User: A tryptophan sits amid the helices of this site on a bacterial Sel1 repeat family protein. How does a 79-residue minibinder meet it?

Target: MSTEISVMLASLLTGKTTKTIYRWVDDGILSPRQSGADNKGSFLLALPDLAAHLSLPVSAELEAALQDAMEGKAAGFHNIALIFLEAGQPDIAIRWLEMAAKKGHADAMEWLATGYLEGLGTEVNLAHGIEWLGKAAVAGHPVALAKLRALDS

Starting binder: MDIKEELLEIINMTEEEVEEEIEKIEKYPEEWKKYPLTYLLYQTTLYYKLLVAKGEVSQEEFIEKLEEMLEKYSERFGK

Advisor: That is the target's W111. The binder lays its fourth helix across it, reaching target L85 and L120 on one side and P142, V143 and A146 on the other. Every structure and outcome here is computed, not measured. Each step alters the best binder so far, called the template.

User: The first step is P36L+L40I. Binder P36 touches target L85, G88, P90 and L120, while L40 contacts target L85, W111, T114 and L120. What happens?

Advisor: The variant is predicted to bind much more weakly, with no reliable placement on the target. Losing the compact proline or branching near the backbone at 40 could spoil the fit.

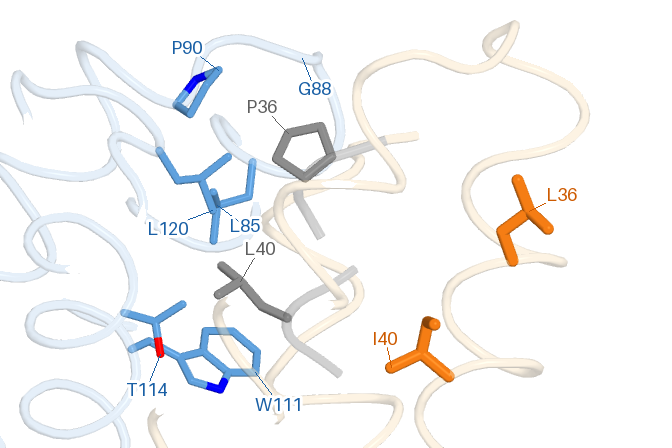
P36L+L40I overlaid on the template's pose near target L85, P90 and W111, with old side chains gray, new ones orange and target residues blue. Throughout, dashed lines are the polar contacts of just the one model drawn; a bond that most other predictions lack is treated as absent in the text.

User: What about L40Y+L51M? Binder L40 lies against target W111, and L51 against P142, V143 and A146.

Advisor: Predicted binding is far weaker. Both replacements keep those neighbors, and Y40 adds a hydrogen bond to the backbone of target W111, so their contacts don't explain the drop.

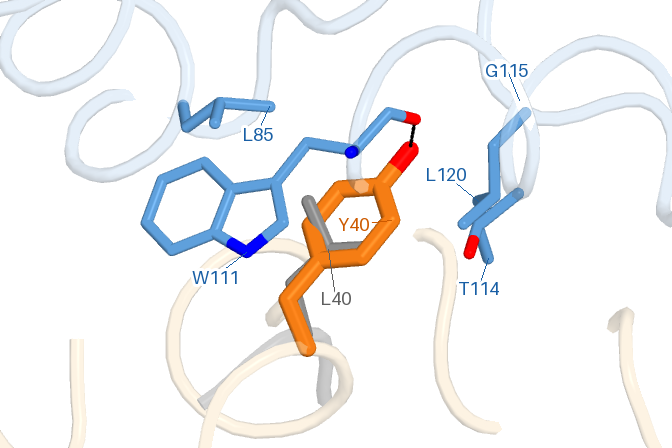
L40Y among target L85, W111, T114 and L120.

User: And P36L+R76Y? Binder P36 sits by target P90, while R76 touches target L82 and forms a salt bridge with E86.

Advisor: This pair is also predicted to bind much more weakly, and its position is uncertain. P36L recurring suggests that leucine fits poorly beside target G88 and P90, though it never appears alone.

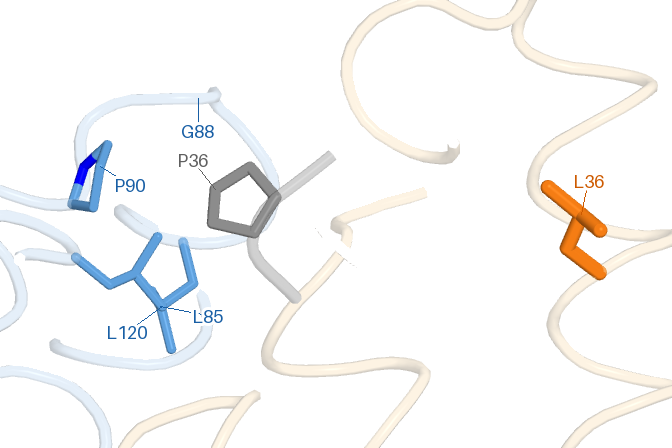
P36L overlaid on the template's pose near target L85, G88, P90 and L120.

User: Take L40D+E56P. Binder L40 covers target W111, and loop residue E56 pairs with target R149.

Advisor: Much weaker binding is expected, with no dependable pose. Putting a charge in a hydrophobic patch is probably costly, but proline also removes a salt bridge.

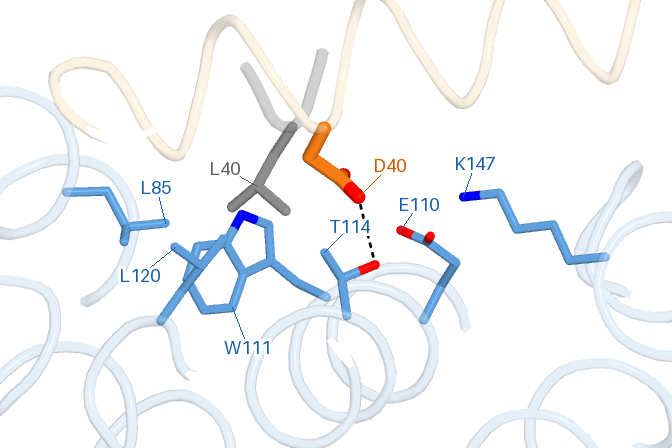
L40D near target L85, E110, W111 and L120.

User: How does L41I+F77I fare? Binder L41 rests on target W111, and F77 grazes target E86.

Advisor: Predicted binding stays about level, so the template stands. I41 still reaches the tryptophan, while I77 makes no lasting contact. Either aliphatic shape seems adequate at 41.

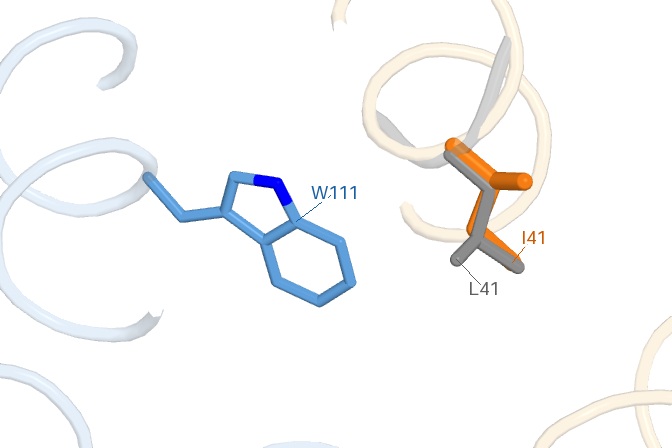
L41I beside target W111.

User: In Q43R+K72V, binder Q43 hydrogen-bonds to target E118 and K147, and K72 bonds to target H78 and touches L82. What follows?

Advisor: The variant is predicted to bind about as tightly. R43 forms a salt bridge with target E118 but approaches the positive K147, effects that may cancel. V72 retains the contact with target L82.

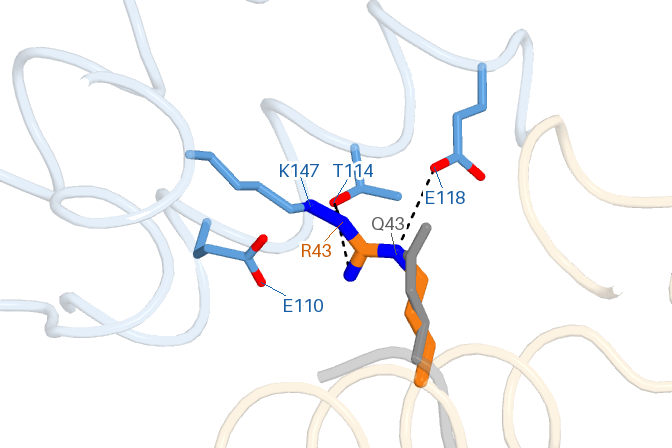
Q43R among target E110, T114, E118 and K147.

User: What of E26K+Y48K? Binder E26 is near the like-charged target E118, and Y48 lies on target P142 and V143.

Advisor: It is predicted to bind more weakly. K26 has no stable partner, and K48 keeps only target V143. A charge may be unwelcome on that nonpolar surface.

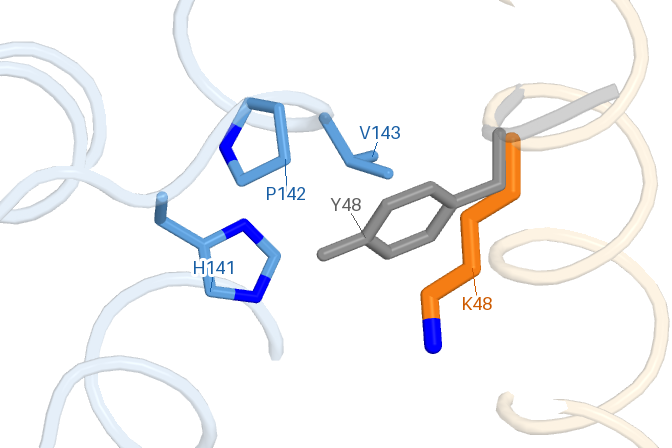
Y48K near target H141, P142 and V143.

User: Consider Y39A+F77E. Binder Y39 leans on and hydrogen-bonds to target E118, while F77 only brushes target E86.

Advisor: The prediction is weaker binding. A39 no longer reaches the target, and E77 puts an acid near target E86. Either could be responsible.

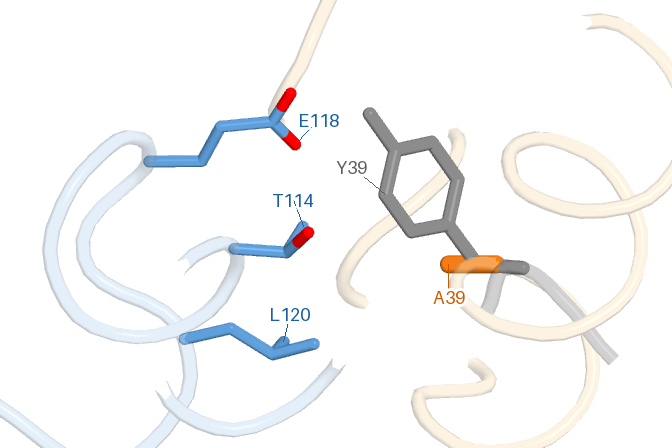
Y39A near target T114, E118 and L120.

User: And E26K+K72Q, with binder E26 near target E118 and K72 against target H78 and L82?

Advisor: Little difference in binding is predicted. K26 again lacks a partner, and Q72 only skims target H78 and L82. Since E26K is tolerated here, Y48K is the likelier cause of the earlier weakening.

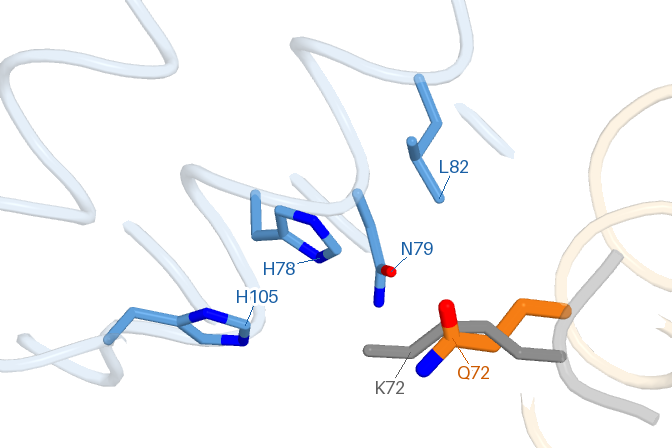
K72Q near target H78, N79 and L82.

User: What does Y47W+S58P do? Binder Y47 contacts target V143, A146 and K147, and loop residue S58 has no steady contact.

Advisor: This design is predicted to bind more tightly and becomes the template. W47 keeps those neighbors and reaches target A150, while binder Q43 trades its bond to target E118 for one to E110. The larger ring may cover more nonpolar surface, though P58, still off the target, could help by stiffening the loop.

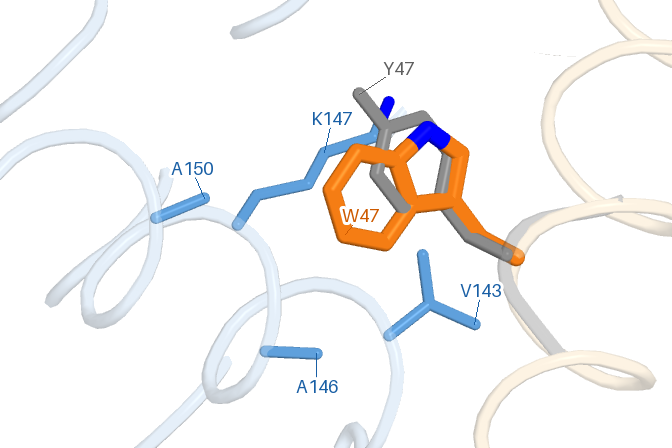
Y47W against target V143, A146, K147 and A150.

User: What about K72R+R76H? In this template, binder K72 bonds to target H78 and N79 and touches L82. Binder R76 contacts target L82 and I83 and pairs with E61.

Advisor: Expected binding is essentially unchanged, and neither change is kept. R72 reproduces the lysine's contacts, while H76 retains only target E61, through a hydrogen bond. The salt bridge there appears dispensable.

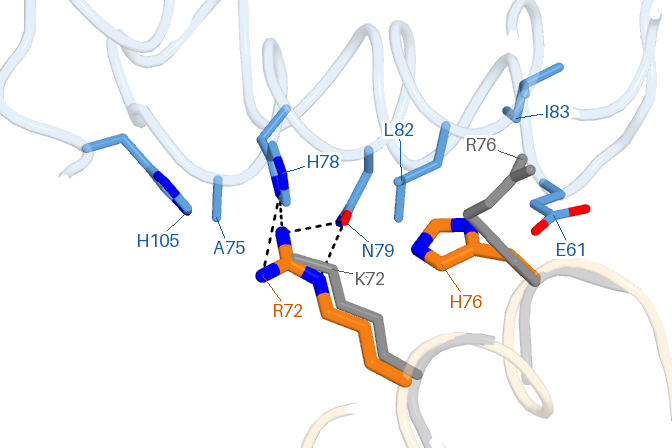
K72R+R76H near target E61, H78, N79, L82 and I83.

User: Take Y48T+K65Y. Binder Y48 covers target P142 and V143, and K65 forms a salt bridge with target D107.

Advisor: The pair is predicted to bind much like the template. T48 scarcely reaches target V143 and Y65 loses its partner. Elsewhere, binder Y28 meets target E118 and L120 as Y39 lets go of E118. The trouble with lysine at 48 may thus be its charge more than the missing ring.

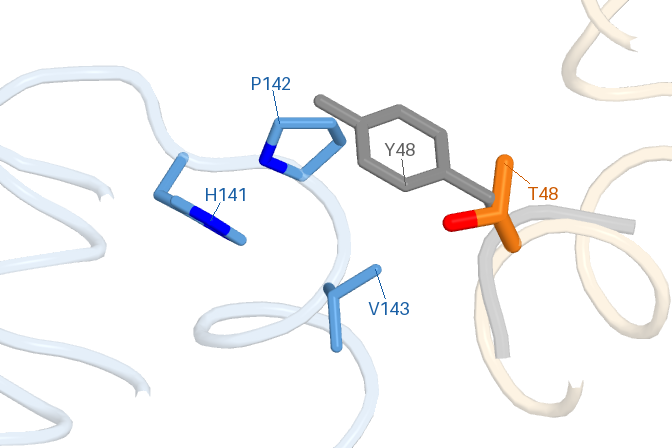
Y48T near target H141, P142 and V143.

User: How about L40N+L41I? Both binder leucines touch target W111, with L40 also meeting L85, T114 and L120.

Advisor: Binding is predicted to weaken. Both new residues touch only target W111. L41I was tolerated earlier, so the small, polar N40 probably accounts for the loss by leaving the hydrophobic patch poorly filled.

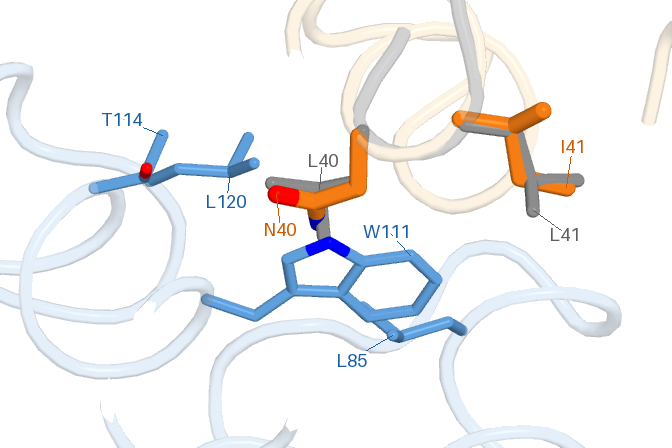
L40N+L41I near target L85, W111, T114 and L120.

User: And K33Y+L40F? Binder K33 bonds to the backbone of target E118 and touches L120, while L40 occupies that same patch by W111.

Advisor: No real shift in binding is predicted. Y33 keeps only target L120, and F40 preserves all the leucine's contacts. A ring apparently fits at 40, so the earlier L40Y+L51M result may reflect the hydroxyl or the methionine.

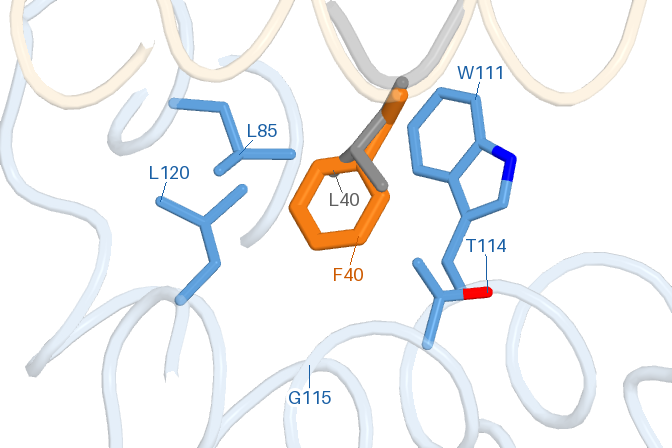
L40F among target L85, W111, T114 and L120.

User: What comes of Q43V+L51M? Binder Q43 now bonds to target E110 and K147, and L51 rests on target P142, V143 and A146.

Advisor: The variant is predicted to bind far more weakly. V43 loses the hydrogen bonds, and M51 holds only target A146. Both designs carrying L51M drop sharply, which casts suspicion on the flexible methionine without isolating it.

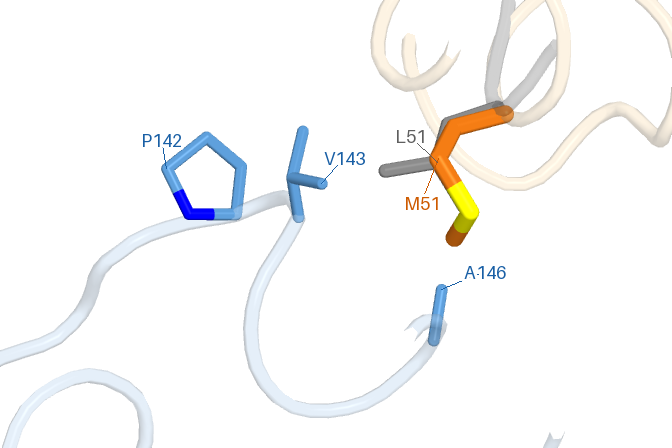
L51M near target P142, V143 and A146.

User: Consider Y28N+K72E. Binder Y28, in a loop, has no steady target contact in the template, while K72 bonds to target H78 and N79 and touches L82.

Advisor: Tighter binding is predicted, and this becomes the template. N28 stays clear of the target, and E72 keeps only target L82. These contacts don't explain the gain, and neither change can take sole credit.

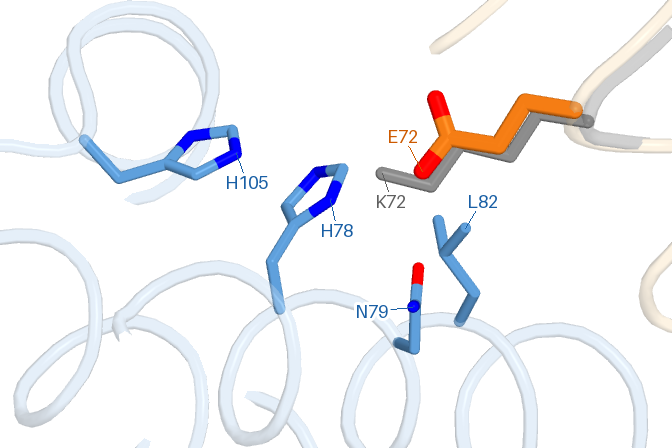
K72E near target H78, N79 and L82.

User: Which design is best overall?

Advisor: That one, carrying Y28N+Y47W+S58P+K72E. It is predicted to bind more tightly than the start, with a confidently modelled interface.

Final binder: MDIKEELLEIINMTEEEVEEEIEKIEKNPEEWKKYPLTYLLYQTTLWYKLLVAKGEVPQEEFIEKLEEMLEEYSERFGK

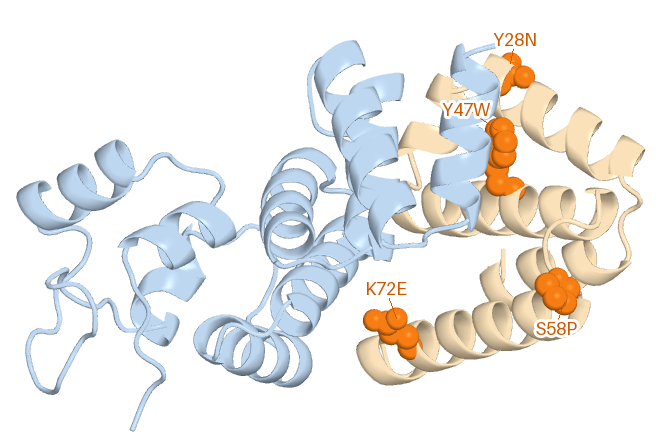
The final complex, with the target pale blue, the binder pale orange and side chains that differ from the start as orange spheres.

User: So what does this target want from a binder?

Advisor: The predictions favor a largely nonpolar helix face across target W111, though paired changes make each preference an inference. On the binder, that means compact proline at 36, leucine or phenylalanine at 40, and leucine or isoleucine at 41. Binder L37 and T44 also contact the tryptophan but are never varied. Toward target P142, V143 and A146, the favored binder residues are a large aromatic at 47, with tryptophan alongside P58 doing best, and leucine at 51.

Near target E110, E118 and K147, the predictions favor hydrogen-bonding side chains: tyrosine at binder 39 and glutamine or arginine at 43. Binder positions 65, 72 and 76 look more forgiving. They argue against leucine at 36, small polar or charged residues at 40, lysine at 48 and methionine at 51.